# Mutating a minibinder against an Htaa domain-containing protein

The target was an Htaa domain-containing protein from Actinomycetes.

Target sequence: MNKWTLRTAAVASVAAVALTGLTTPSYAQTSATSAQQSTARTTATVTVPYISRTRIDGVWTAIEGYTRDYTVTAPATASPNSVFRVKFDSAPIFAVPAHNEKLTDLRIAYRVSGNVTILGYRLKGGSNLGGAHFWVQRNGSDLIVRSNATFQGGVEFDAPDLVVKVRAGASGAVTTSPGGSSFADPAFYWYRKHAVNGQWDPFENYVDPASPVTFTTTTIG

Starting binder sequence: MITIRIPMEVDPEDSYLVMSFLAKKLRKLRKKYPGYEITARIGYSYSYKTGKNRYNIVIVIKR

All structures and outcomes described here were computed predictions, and none was measured in a laboratory.

## Variant 1: Y44N

Binder residue Y44, on strand 2, only grazed target A9. Changing it to asparagine left predicted affinity about the same, and the starting design remained the running best. The binder shifted, N44 brushed target E64, and binder I42 lost its packing against target T61. The aromatic ring apparently contributed little in this setting.

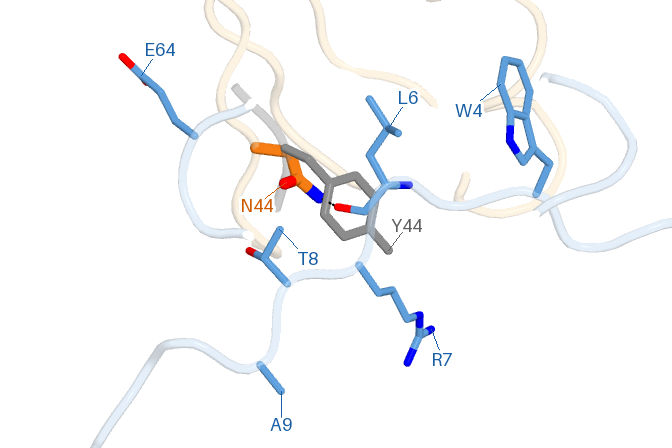
Y44N near target W4, R7, A9 and E64, with the old side chain in gray, the new one in orange and target residues in blue. Throughout, dashed lines are the polar contacts of just the one model drawn; the text follows the consensus of the predictions, so the two can differ.

## Variant 2: Y16V and M19Y

Both mutations lay in binder helix 1. Y16 had rested against target P97 and A98, hydrogen bonding to the P97 backbone, while M19 touched target H99. The pair was predicted to diminish binding and was dropped.

In the shifted complex, Y19 still met H99, but V16 kept only the A98 contact. Valine lacks tyrosine's reach and hydroxyl group, which could explain the decline, although the bulkier residue at position 19 may also have contributed.

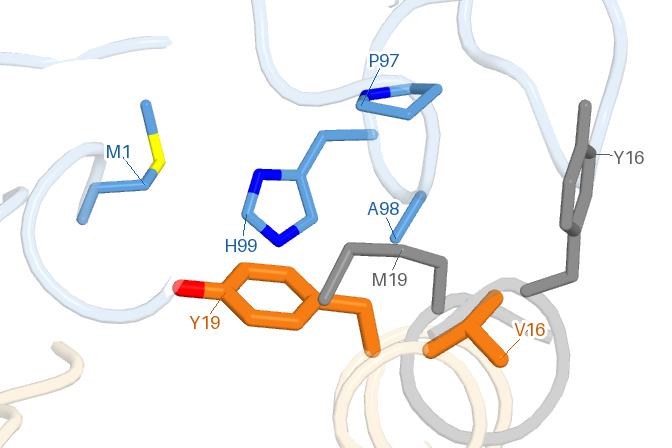
Y16V and M19Y with target P97, A98 and H99.

## Variant 3: I38L

On binder strand 2, I38 leaned against target V59. Its replacement by leucine was predicted to be tolerated, with no real gain, and was not kept. L38 preserved the hydrophobic contact as the binder moved. Binder M19 reached target V196, and binder Y44 and Y55 reached target H99, while binder R27 and R30 lost packing against target D57 and V59, respectively. These changes may have offset one another.

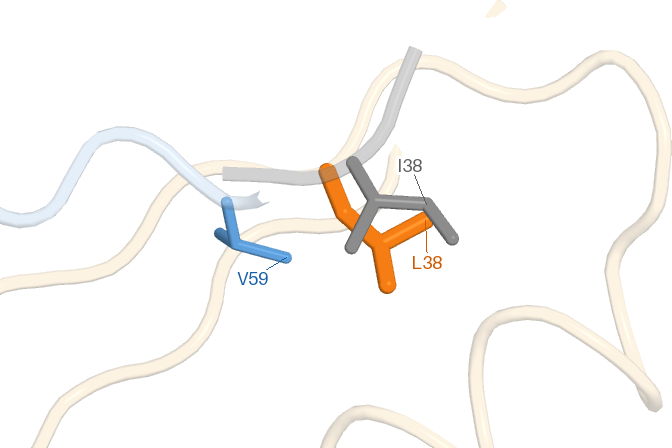
I38L beside target V59.

## Variant 4: I38P and A40Y

This variant altered two residues of binder strand 2. I38 had touched target V59, while A40 sat against target T61 and shared backbone hydrogen bonds with target W60 and A62. Predicted affinity fell sharply, and both mutations were discarded.

No reliable bound arrangement emerged. Proline lacks a backbone NH and suits strands poorly, and tyrosine may have been too large where the two backbones met. Either could have disrupted the pairing of binder and target strands.

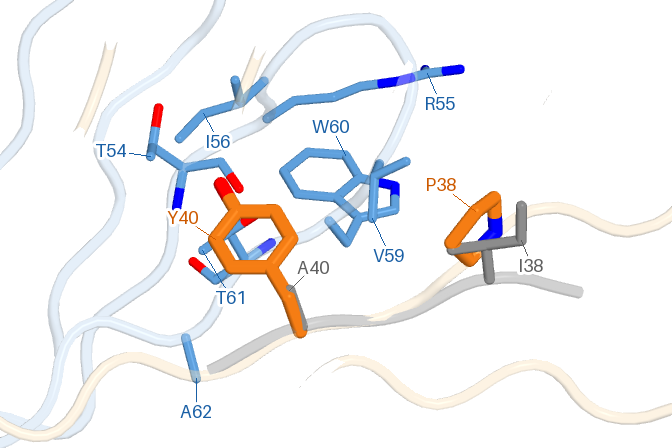
I38P and A40Y with target I56, V59, W60, T61 and A62.

## Variant 5: Y48W

Y48 occupied a binder loop and had no consistent contact with the target. Tryptophan there was expected neither to help nor to hurt, so the running best stood. W48 also found no lasting partner, suggesting that a larger ring offered nothing. Elsewhere, the salt bridge between binder R30 and target D57 disappeared without evident cost.

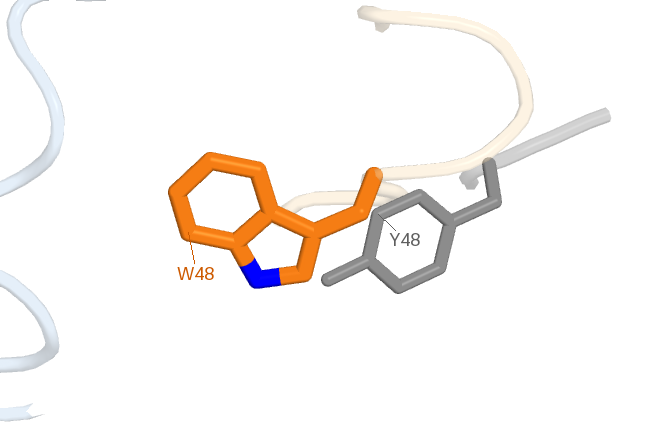
Y48W, with no target residue close enough to be drawn.

## Variant 6: S45A

S45A removed a hydroxyl group from a binder strand 2 residue that made no stable target contact. Predicted affinity was essentially unchanged, and serine was retained. Alanine did not engage the target either, which probably explains why the change mattered so little.

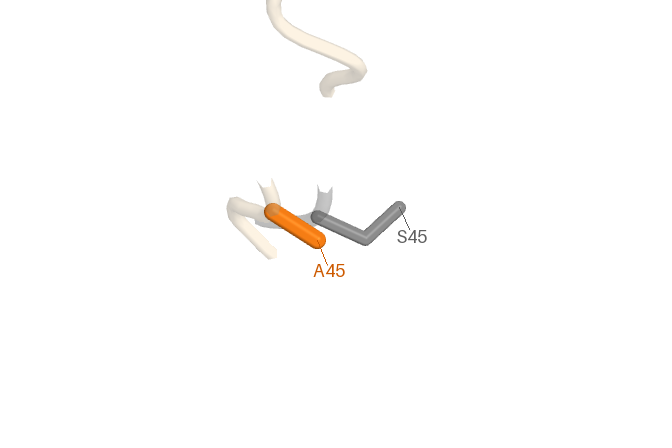
S45A, with no target residue within drawing distance.

## Variant 7: T39F and N56M

Binder T39, on strand 2, lightly touched target V59 and W60, whereas binder N56, on strand 3, had no regular target partner. Mutating them to phenylalanine and methionine was predicted to be damaging, and neither change was carried forward. The binder could not be placed with confidence, so contacts offered no explanation, and the two effects could not be separated.

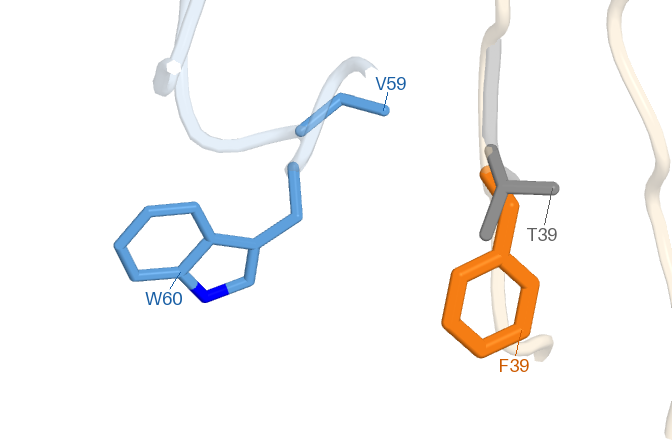
T39F next to target V59 and W60.

## Variant 8: A40H

Here histidine replaced binder A40, the residue that nestled against target T61 and paired with the backbone of target W60 and A62. The mutation was predicted to diminish binding greatly and was rejected.

The model gave no dependable complex. Histidine can form the same backbone hydrogen bonds as alanine, so the likely trouble was its ring, which may have crowded the target and held the strands apart.

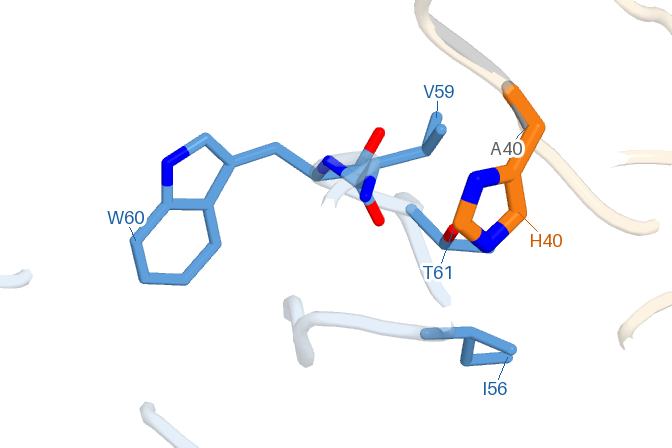
A40H with target I56, V59, W60 and T61.

## Variant 9: S15N and A40Q

S15N changed a binder helix 1 residue that skimmed target A98, and A40Q changed the alanine lying along target W60, T61 and A62. Together they were expected to hurt binding severely, leaving the starting design as the running best.

The binder's position was uncertain. A role for S15N could not be excluded, but the result fitted the idea that position 40 lacked room even for a larger side chain that was flexible.

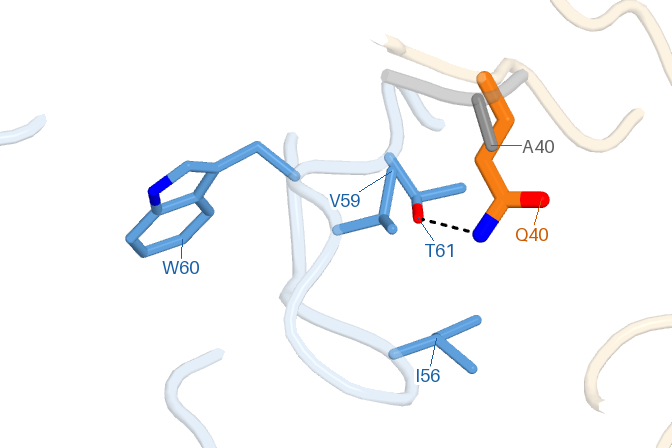
A40Q among target I56, V59, W60 and T61.

## Variant 10: Y48E and N53L

Neither Y48, in a binder loop, nor N53, on binder strand 3, had a persistent target contact. With glutamate and leucine in their places, predicted affinity rose, and this variant became the running best.

The new residues also lacked steady target contacts in this model, so the interface did not explain the gain. A change in charge or in the binder's own conformational preferences was possible, but neither mutation could be credited alone.

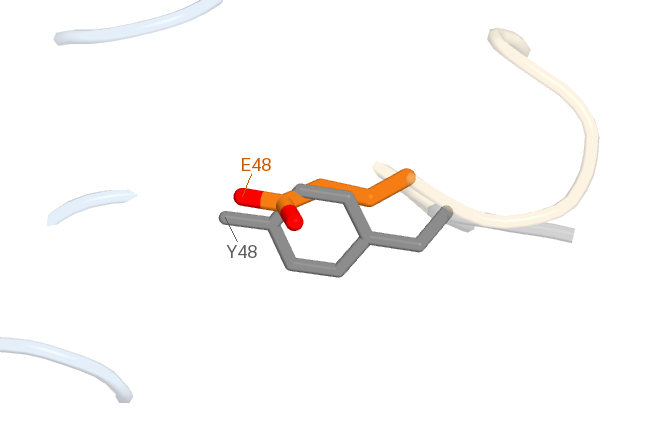
Y48E, with no target residue near enough to appear.

## Variant 11: P12F and L26F

Phenylalanine replaced both binder P12, a loop residue that grazed target T5, and binder L26, a helix 1 residue lying against target I56 and V59. The combination was predicted to be about neutral and was not adopted.

F12 had no stable target contact, F26 kept both of leucine's partners, and binder R30 lost its packing against V59. The hydrophobic patch formed by I56 and V59 seemed to accept an aromatic side chain as well as an aliphatic one.

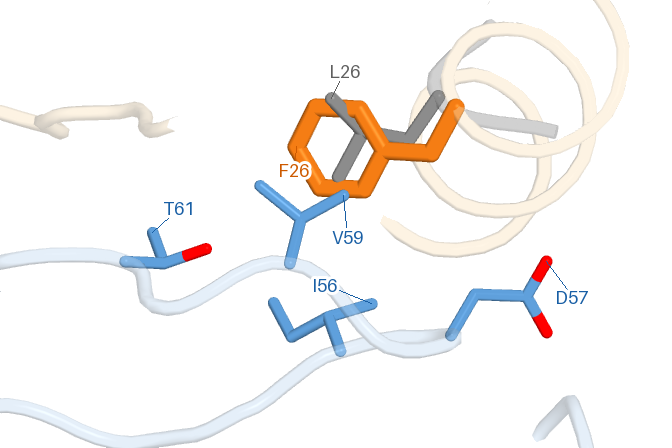
L26F with target I56, D57, V59 and T61.

## Variant 12: G43K

G43, on binder strand 2, made only glancing contact with target E64. Introducing lysine was predicted to boost binding, and G43K joined Y48E and N53L in the running best.

K43 packed against E64. Binder Y55 gained a hydrogen bond to target H99, and binder I42 regained the contact with target I63 seen in the starting design. A positive charge near glutamate may have been favorable, although no salt bridge was seen for K43. Replacing flexible glycine may also have steadied the strand.

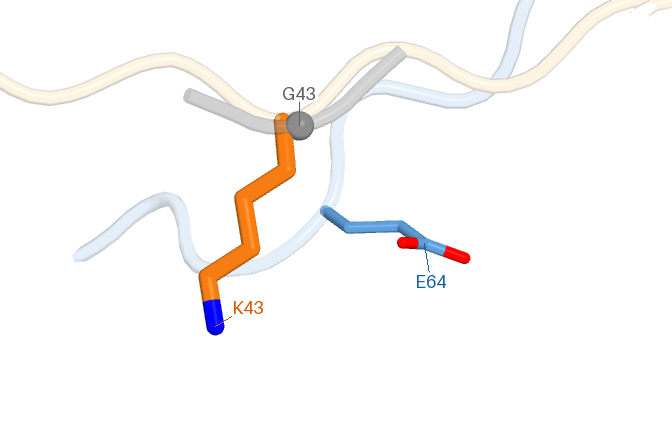
G43K beside target E64.

## Variant 13: A40H

A40H was tried again, now in a binder carrying K43, E48 and L53. The alanine had lain against target T61, its backbone bonded to target W60 and A62. Predicted affinity fell steeply, and the running best kept A40. Once more no trustworthy complex was obtained, suggesting that gains elsewhere had not relieved the presumed crowding.

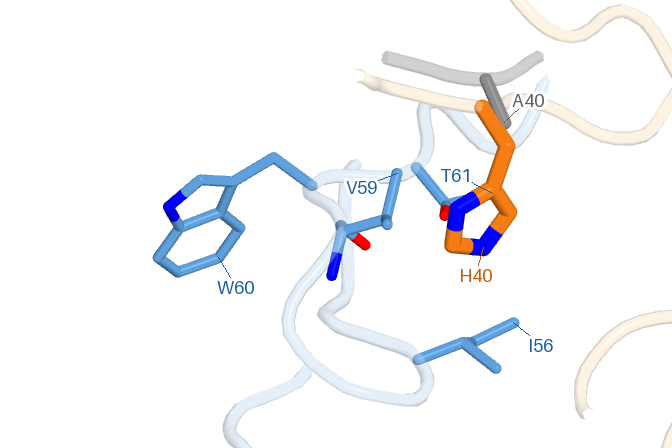
A40H alongside target I56, V59, W60 and T61.

## Variant 14: A23H

Binder A23, in helix 1, had only a faint contact with target D57. Histidine at this position was predicted to be highly advantageous, and the variant became the running best.

H23 packed against target I56, H194 and V196 and formed a hydrogen bond to H194. Along the same helix, binder Y16 gained contacts with target A195 and V196, and binder S20 recovered its contact with V196. The ring probably filled space that alanine had left empty, supplying both a flat packing surface and a polar nitrogen. The same substitution thus had opposite predicted effects at positions 23 and 40, most likely because of the room available.

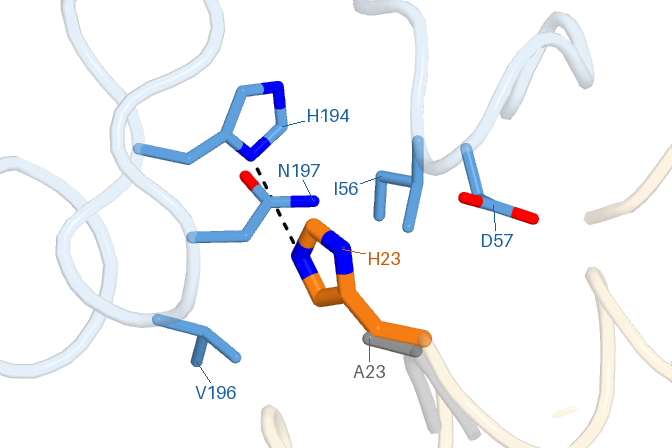
A23H with target I56, D57, H194 and V196.

## Variant 15: L53I

In the running best, L53 on binder strand 3 now rested against target W4. Exchanging it for isoleucine left predicted affinity roughly level, and leucine stayed. I53 touched the same tryptophan, so the branching of this hydrophobic side chain seemed unimportant.

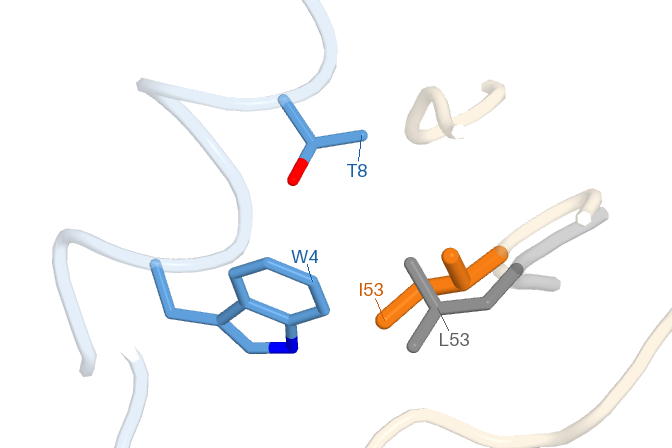
L53I near target W4 and T8.

## Variant 16: T39Y

T39Y placed tyrosine on binder strand 2, where threonine had brushed target V59 and W60. The mutation was predicted to be tolerated without benefit and was not retained. Y39 made the same marginal contacts, apparently adding little to the interface. Since an aromatic ring was acceptable here, bulk at position 39 alone was an unlikely explanation for the earlier result with T39F and N56M.

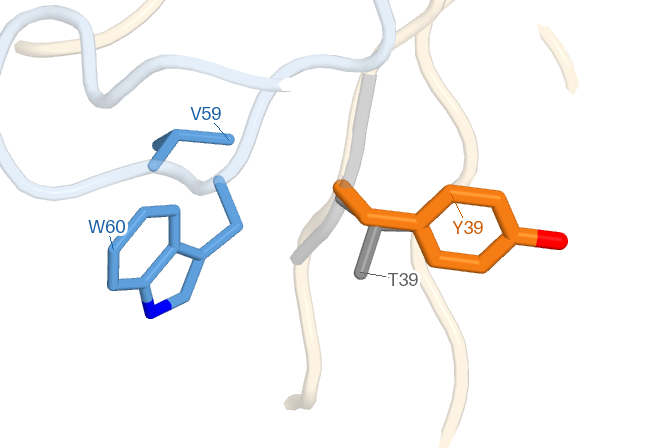
T39Y beside target V59 and W60.

## Variant 17: Y46R

Binder Y46, on strand 2, lay against target R7. Substituting arginine was expected to make little difference, and the running best was unchanged. R46 held no steady target contact, perhaps because like charges repel, which suggested that the tyrosine's contact had been dispensable.

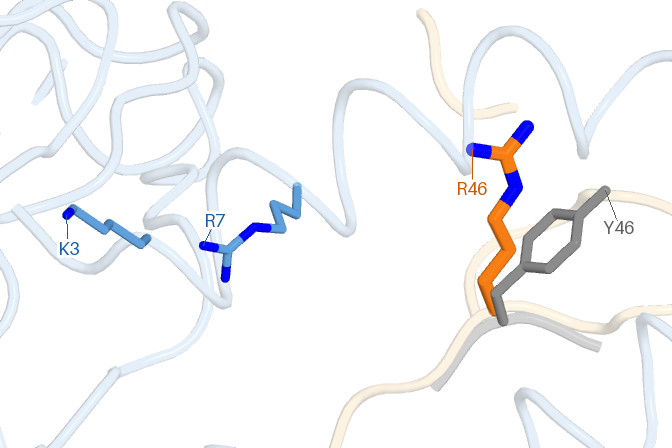
Y46R with target K3 and R7.

## The resulting design and what the predictions favored

The best design overall was variant 14, carrying A23H, G43K, Y48E and N53L. Its predicted binding was far better than that of the starting design, and its interface was modelled with confidence.

Final binder sequence: MITIRIPMEVDPEDSYLVMSFLHKKLRKLRKKYPGYEITARIKYSYSEKTGKLRYNIVIVIKR

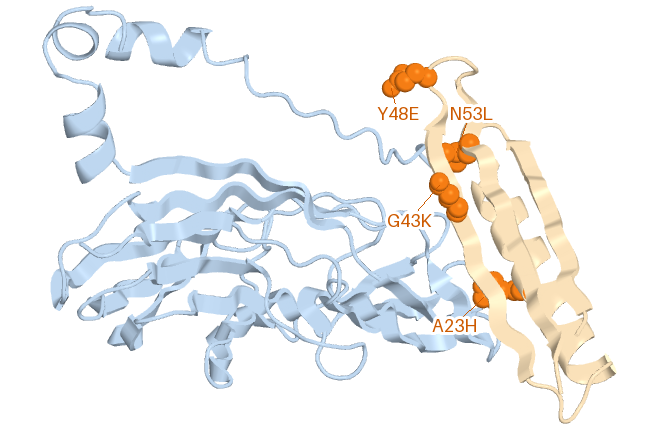
The final complex, with the target in pale blue, the binder in pale orange and side chains that differ from the start as orange spheres.

The predictions favored a binder strand paired closely with the target's. Binder A40 and I42 supplied backbone hydrogen bonds to target W60, A62 and E64. Basic residues suited the neighborhood of E64, where binder R41 formed a salt bridge and K43 was preferred to glycine.

On the binder's helix, they favored histidine at position 23, able to pack against target I56 and V196 while hydrogen bonding to target H194. Hydrophobic binder residues L22, L26 and I38 covered the patch at target I56 and V59, and binder R27 and R30 engaged target D57. In the final model, binder E48 formed a salt bridge with target R7 and binder L53 touched target W4, although neither contact was evident when those mutations were introduced.

The predictions argued against the paired mutations Y16V with M19Y and T39F with N56M. Above all, they favored keeping binder position 40 small, since every variant with a larger residue there was predicted to bind far less well.